Target: PTS IIA-like nitrogen-regulatory protein PtsN, from Paracoccaceae.

Target sequence: MEIRDLLALEAVCRQSRASSKKQLFNDIAAKAAEVYGLDPRSVFEALMDREKLGGTGMGRGVAAPHARLAGVEDIRGVFVKLDKPLDFDAADGLPVDLVFALIAPEDAGADHLRALARVSRALRDGGVCAKLRSCTEQSALHAVLSEKVQTRAA

Starting binder sequence: QKRSRRRRRIRILRLETRLFLRILIRLAEYLEENGIENEGFRRFIERMYAEYMRLQEEMRRVIRR

Computed backbone of the complex, before any changes:
Amino acid sequence: MEIRDLLALEAVCRQSRASSKKQLFNDIAAKAAEVYGLDPRSVFEALMDREKLGGTGMGRGVAAPHARLAGVEDIRGVFVKLDKPLDFDAADGLPVDLVFALIAPEDAGADHLRALARVSRALRDGGVCAKLRSCTEQSALHAVLSEKVQTRAA
Amino acid sequence: QKRSRRRRRIRILRLETRLFLRILIRLAEYLEENGIENEGFRRFIERMYAEYMRLQEEMRRVIRR
């Protein structure tokens, strides 16, 4: 499973001015509607409901909000780079500026977990995160996110 | 006392949910990195993911109260 299979170029938000999780998830839902044809209210509600159970901050400025949603055919991603870091209740206490949201079918099962693991692997890489933080262009961000997948030759 | 016990339970459930997810992610990463495509491991991951979903549902019920 490769990040390029989850994340459309157009679903990369290179600069977000969101100042709260609620605003961020609303922006993510709007992008998912625009790019993937998903219902924005359903996406927003699913992500918010999951986040209320315990923040999805992964540490080192990274969060991976995720939810299952009825009517979704494929696992879809939205990447957001925040202008100002947000509090995501991450274990290391650091605020988050890199967000990779995943929206999965209700019956995705292990594939949803595989997608989360692939995203986690990429965003635990300090070199990858440094490149993402220094990039200002949508296409460059998308390329950086896709890089590490090819070394596995899966 | 009831309120204190409930707050403690919510805190524990949130910690358990985060730890369980972290473990599942690391296990899935390990299987992918080593090319393990055994059906038994697939079913084990499916059951563990289902348990993760069950913990979320339990948390929803506790928080709603």
């Amino acid at each position: 499973m490769e990040i390029r299979d989850l994340l459309a170029l157009e679903a990369v938000c290179r600069q977000s001015r969101a100042s709260s999780k609620k605003q961020l998830f609303n922006d993510i839902a709007a992008k998912a509607a625009e790019v993937y044809g998903l219902d924005p209210r359903s996406v927003f509600e699913a992500l918010m409901d999951r986040e209320k159970l315990g923040g999805t901050g992964m540490g080192r400025g990274v969060a991976a909000p995720h939810a299952r949603l009825a009517g979704v055919e494929d696992i879809r991603g939205v990447f957001v780079k925040l202008d100002k870091p947000l509090d995501f209740d991450a274990a290391d206490g650091l605020p988050v500026d890199l967000v990779f949201a995943l929206i999965a079918p209700e019956d995705a099962g292990a594939d949803h977990l595989r997608a989360l693991a692939r995203v986690s692997r990429a965003l635990r890489d300090g070199g990858v995160c440094a490149k993402l933080r220094s990039c200002t262009e949508q296409s460059a961000l998308h390329a950086v996110l896709s890089e590490k997948v090819q070394t596995r030759a899966a | 006392q009831k309120r204190s016990r409930r707050r403690r339970r919510i805190r524990i459930l949130r910690l358990e949910t985060r730890l369980f997810l972290r473990i599942l992610i690391r296990l899935a990463e390990y299987l992918e990195e080593n090319g393990i495509e055994n059906e038994g491991f697939r079913r084990f991951i499916e059951r563990m993911y289902a348990e993760y979903m069950r913990l979320q549902e339990e948390m929803r019920r506790v928080i709603r109260r």

All structures and effects on binding described here were predicted computationally rather than measured.

## Mutant 1

With p.Ile63Met, predicted binding held steady. Both side chains, in the binder's second helix, only grazed target Lys52 and Leu53, so the longer methionine added little. The parent sequence was retained.

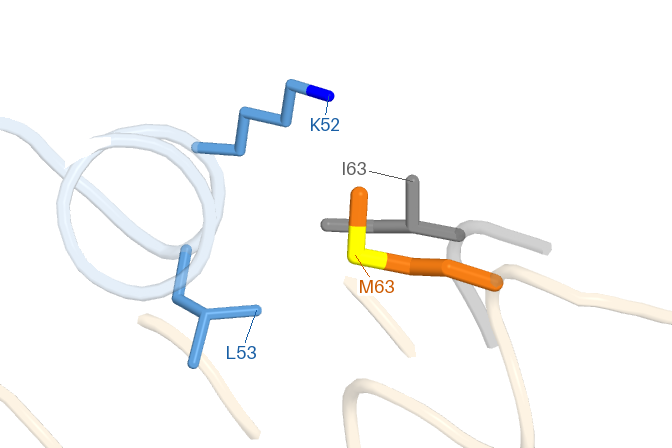
Binder p.Ile63Met near target Lys52 and Leu53, with the old side chain gray, the new one orange and target residues blue. Only one of the repeated predictions is pictured each time, with dashes for its possible hydrogen bonds; the text follows the consensus of the predictions, so the two can differ.

## Mutant 2

Where p.Arg26Tyr was made, the binder's predicted affinity was preserved. The arginine, in the first helix, had lain near the like charge of target Arg124, whereas tyrosine made no lasting contact. Removing that potential repulsion brought no evident benefit, and the substitution was not kept.

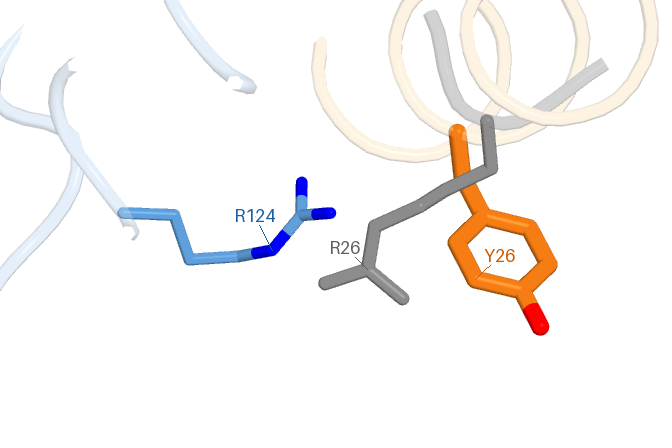
Binder p.Arg26Tyr and target Arg124.

## Mutant 3

Once p.Thr17Ile was introduced, the modelled interaction strengthened. The first-helix threonine had brushed target Arg50, and isoleucine lightly touched Leu53 as well. Binder Arg14 lost its packing on that leucine and its hydrogen bond to the target Lys52 backbone. A more hydrophobic neighbor may have suited Leu53, although such light contacts explained the gain only partly. This mutant became the parent sequence.

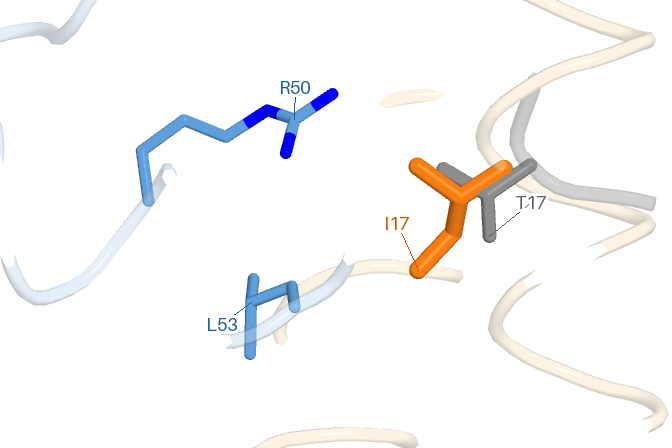
Binder p.Thr17Ile with target Arg50 and Leu53.

## Mutant 4

With p.Tyr49Arg, predicted binding weakened. The second-helix tyrosine had rested against target Gly109 and His112 and hydrogen-bonded to the histidine; arginine retained only the Gly109 contact. A flexible, charged chain was probably a poor replacement for an aromatic ring here, despite a salt bridge gained between binder Glu32 and target Arg114. The parent sequence was retained.

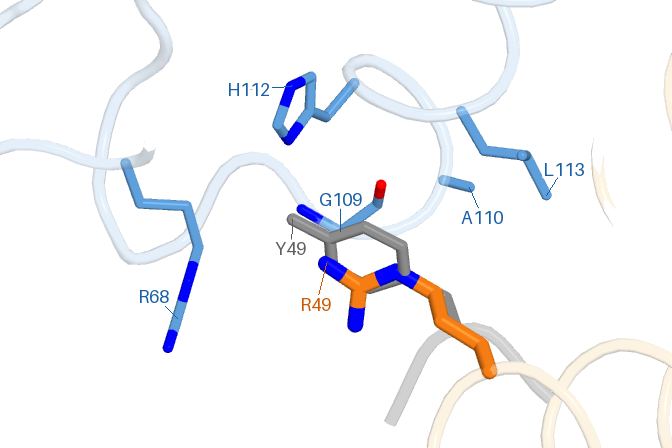
Binder p.Tyr49Arg among target Arg68, Gly109, Ala110, His112 and Leu113.

## Mutant 5

Where p.Leu24Ile was made, computed affinity was essentially unchanged. Both isomers packed from the first helix against target Leu113, suggesting that this hydrophobic contact tolerated either branching pattern. The mutant was not adopted.

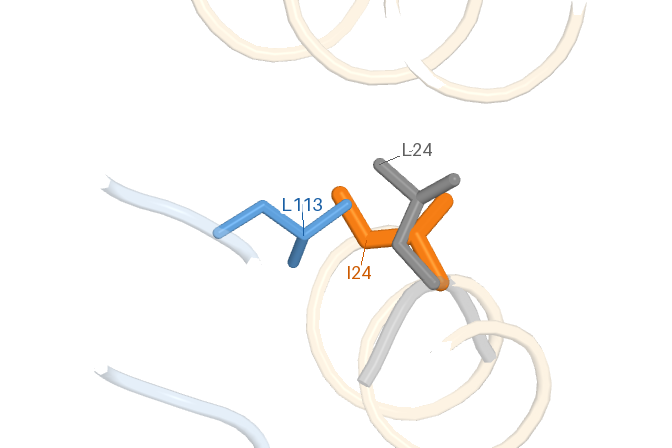
Binder p.Leu24Ile against target Leu113.

## Mutant 6

Once p.Arg22Val was introduced, the predicted interaction persisted unaltered. Neither side chain at this first-helix position engaged the target consistently, which probably explained why the charge was dispensable. The parent sequence was retained.

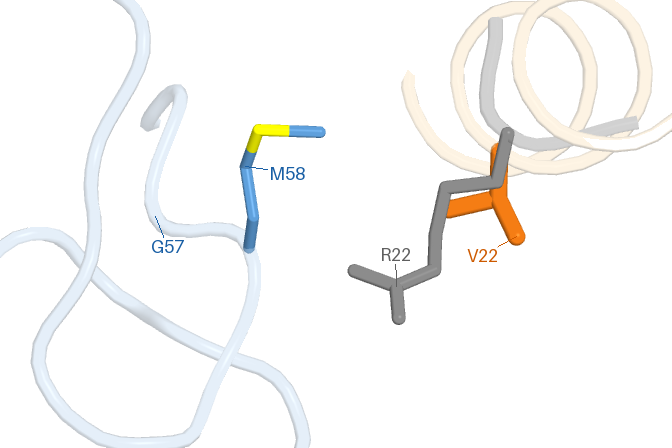
Binder p.Arg22Val with target Gly57 and Met58.

## Mutant 7

With p.Ile17Asp + p.Gln56Lys, predicted binding weakened sharply. Binder Asp17 formed a salt bridge with target Arg50 but lost isoleucine's light contact with Leu53. In the second helix, Lys56 kept glutamine's packing on target Leu53 and also pressed against Arg50, bringing two positive charges together. Repulsion, or the cost of placing charges beside a leucine, may have outweighed the salt bridge. The two substitutions were not tested separately, and neither was kept.

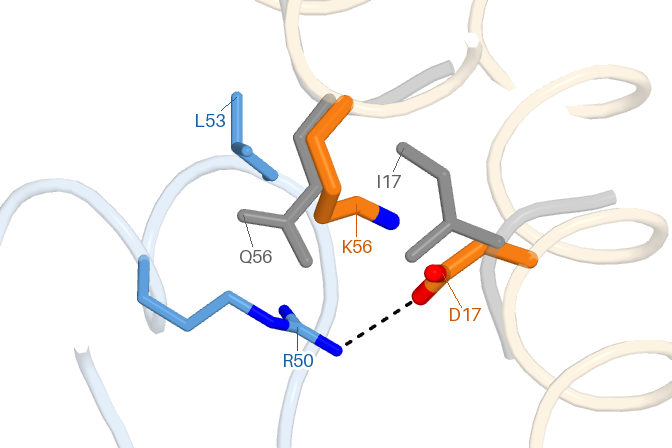
Binder p.Ile17Asp + p.Gln56Lys with target Arg50 and Leu53.

## Mutant 8

Where p.Ile45Leu was made, predicted affinity climbed. The second-helix isoleucine had scarcely reached target Ala110 and Leu113, whereas leucine packed against both. Nearby, binder Glu46 and Tyr49 gained packing on target Gly109 and Arg68, respectively. Leucine branches farther from the backbone and favors helices, so it plausibly fitted this nonpolar patch better. This mutant became the parent sequence.

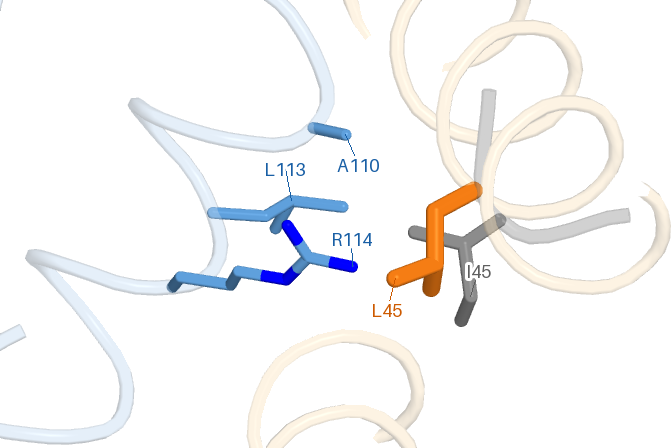
Binder p.Ile45Leu with target Ala110, Leu113 and Arg114.

## Mutant 9

Once p.Ile63Arg was introduced, the modelled interaction remained about as strong. In place of isoleucine's glancing contacts, arginine packed against target Lys52 and hydrogen-bonded to its backbone. Such a bond near the binder's end may have offered little over hydrogen bonding to water. The substitution was not kept.

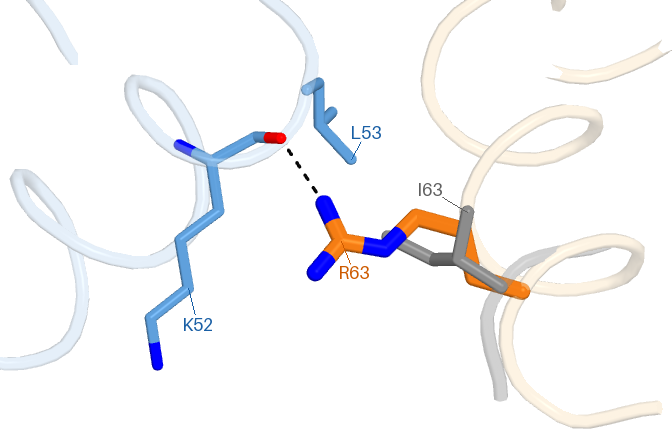
Binder p.Ile63Arg near target Lys52 and Leu53.

## Mutant 10

With p.Leu15Ile, predicted binding held steady, consistent with a conservative exchange at a first-helix position that made no persistent target contact before or after. The parent sequence was retained.

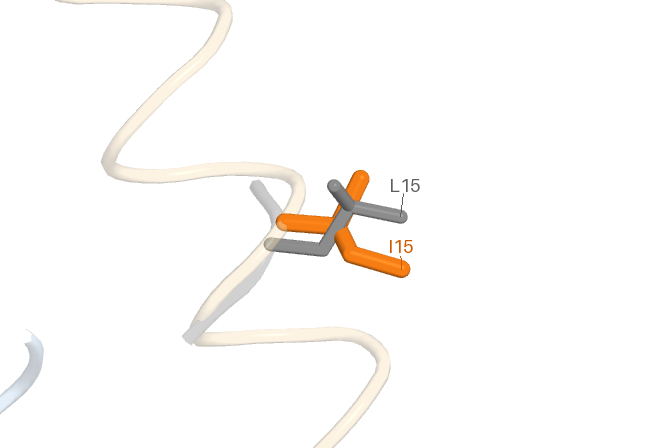
Binder p.Leu15Ile, with no target residue close enough to be drawn.

## Mutant 11

Where p.Glu46Ile + p.Ile63Gly was made, predicted affinity fell steeply. Binder Glu46 had packed on target Gly109 and Ala110 and hydrogen-bonded to the Ala110 backbone; isoleucine merely grazed Ala110. Binder Gly63 had no stable contact. Binder Leu45 also lost its packing on target Ala110, and binder Arg18 its bond to the target Asp89 backbone. Since position 63 had tolerated methionine and arginine, the loss of Glu46 was the likelier cause, although glycine could have loosened the helix end. Neither substitution was kept.

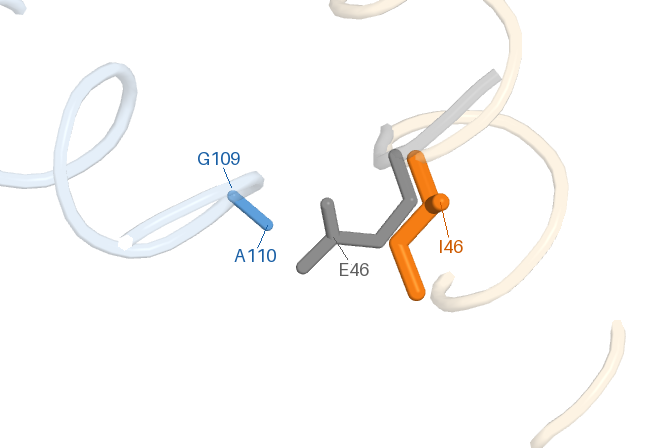
Binder p.Glu46Ile with target Gly109 and Ala110.

## Mutant 12

Once p.Glu33Ile was introduced, the computed interaction was about the same. A salt bridge from the first helix to target Arg121 gave way to packing on the same residue. Arginine has a hydrocarbon stem as well as a charged tip, so one contact may have compensated for the other. The parent sequence was retained.

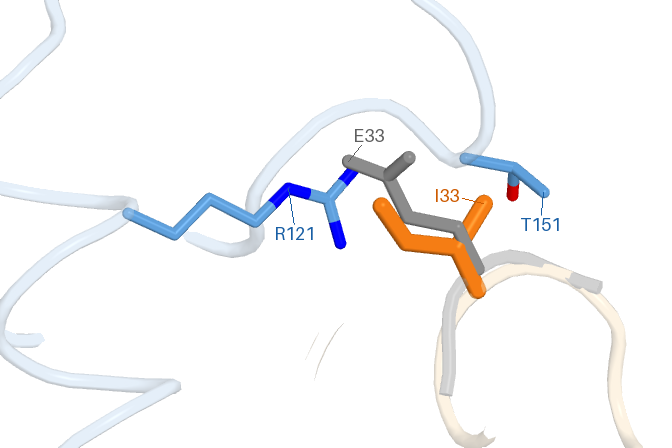
Binder p.Glu33Ile with target Arg121 and Thr151.

## Mutant 13

With p.Leu24Ile + p.Tyr49Phe, predicted binding improved. Binder Ile24 packed on target Leu113, as leucine had. Binder Phe49 gave up tyrosine's hydrogen bond to target His112 and its contact with Arg68, but stayed against Gly109 and His112 and added Leu113. Binder Leu45 and Tyr52 gained packing on target Arg114 and His66, respectively.

Because p.Leu24Ile alone had been neutral in an earlier parent sequence, phenylalanine was the likelier contributor, though it was not tested alone. Together with the arginine result, this suggested that position 49 depended on its ring rather than its hydroxyl. Both substitutions entered the parent sequence.

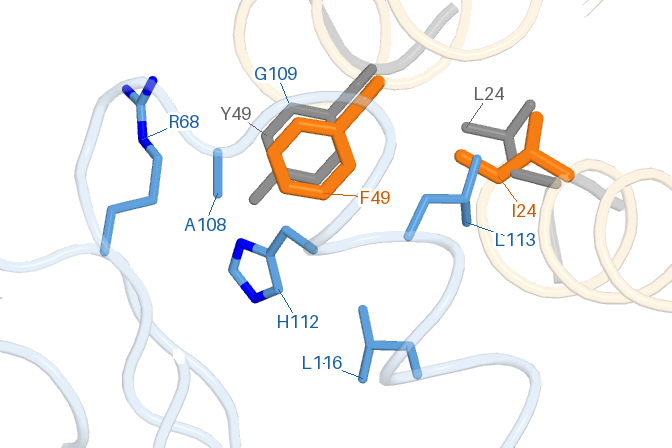
Binder p.Leu24Ile + p.Tyr49Phe with target Arg68, Ala108, Gly109, His112, Leu113 and Leu116.

## Mutant 14

Where p.Arg18Pro + p.Gln56Leu was made, predicted affinity dropped markedly. Binder Pro18 lost arginine's hydrogen bond to the target Asp89 backbone, while Leu56 packed on target Arg50 and Leu53 much as glutamine had. Proline cannot donate a backbone hydrogen bond and may have distorted the first helix, along which several other contacts shifted. A cost from leucine could not be excluded, and neither substitution was kept.

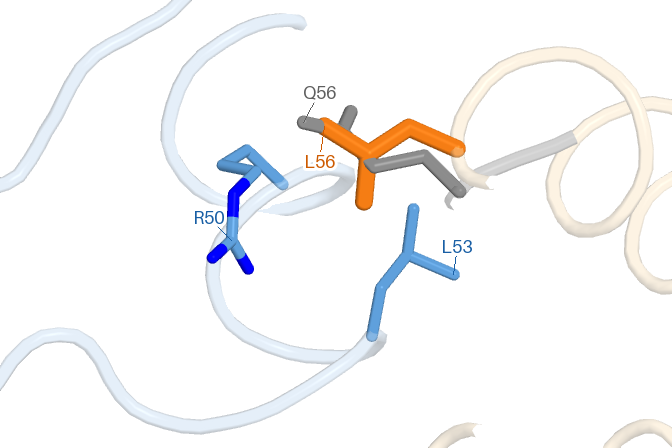
Binder p.Gln56Leu with target Arg50 and Leu53.

## Mutant 15

Once p.Arg26Met was introduced, the predicted interaction persisted at a similar strength. Methionine shed both the packing and the like-charge proximity to target Arg124, while binder Glu29 gained a hydrogen bond to target Ser120 and binder Glu37 a salt bridge with target Arg114. As with tyrosine, position 26 appeared to matter little. The parent sequence was retained.

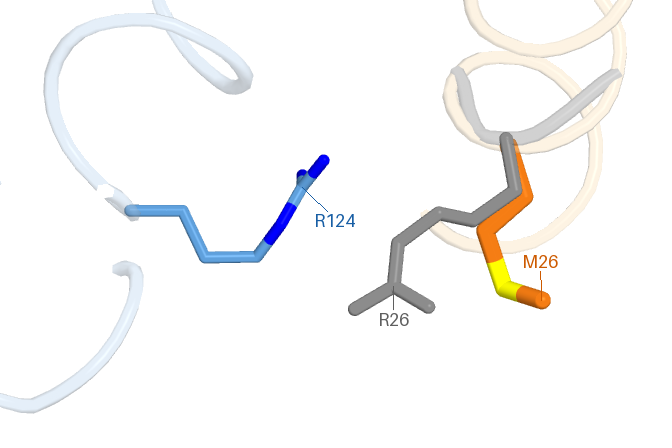
Binder p.Arg26Met and target Arg124.

## Mutant 16

With p.Arg18Lys + p.Glu29Tyr, predicted binding weakened. Binder Lys18 preserved the hydrogen bond to the target Asp89 backbone. Tyr29, in the first helix, still packed on target Arg121 but lacked glutamate's salt bridge with Arg124, and binder Phe49 lost contact with target Leu113. Removing an acid from this basic patch was a plausible cause, although the substitutions were not separated. Neither was kept.

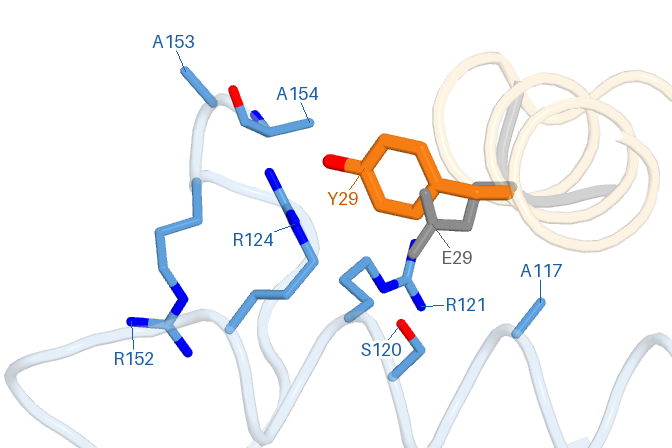
Binder p.Glu29Tyr with target residues including Ala117, Ser120, Arg121 and Arg124.

## Final design and target preferences

The best design was mutant 13, carrying p.Thr17Ile + p.Leu24Ile + p.Ile45Leu + p.Tyr49Phe. Its interface was confidently modelled, and its predicted binding was far better than that of the starting binder.

Final binder sequence: QKRSRRRRRIRILRLEIRLFLRIIIRLAEYLEENGIENEGFRRFLERMFAEYMRLQEEMRRVIRR

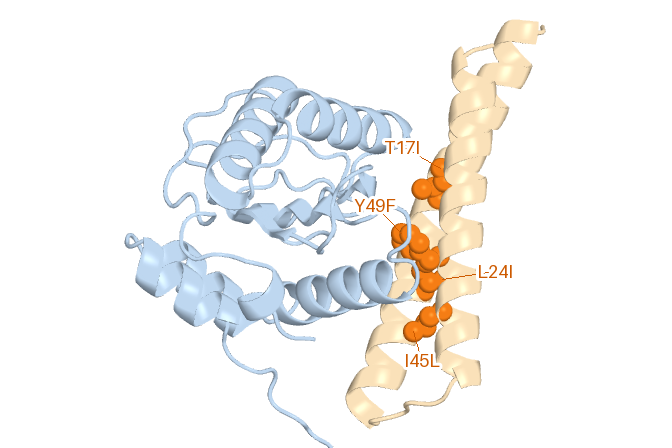
The final complex, with the target pale blue, the binder pale orange and side chains that differ from the start as orange spheres.

The predictions favored hydrophobic packing around target Leu113 and neighboring Gly109, Ala110 and His112: leucine at binder position 45, an aromatic ring at 49, and leucine or isoleucine at 24. Beside target Arg50 and Leu53, they favored isoleucine at binder position 17. Binder Ile25, Ala28 and Tyr52 also contacted the target but were never varied.

Less certainly, because the evidence came from paired substitutions, the predictions favored keeping binder Glu29 opposite target Arg124, Glu46 beside target Ala110, Gln56 against target Leu53, and a basic residue at 18 reaching the target Asp89 backbone. Binder positions 15, 22, 26, 33 and 63 tolerated the single substitutions tried. The predictions argued against arginine at 49 and, more tentatively, against added charges at 17 and 56 or proline and glycine within the helices.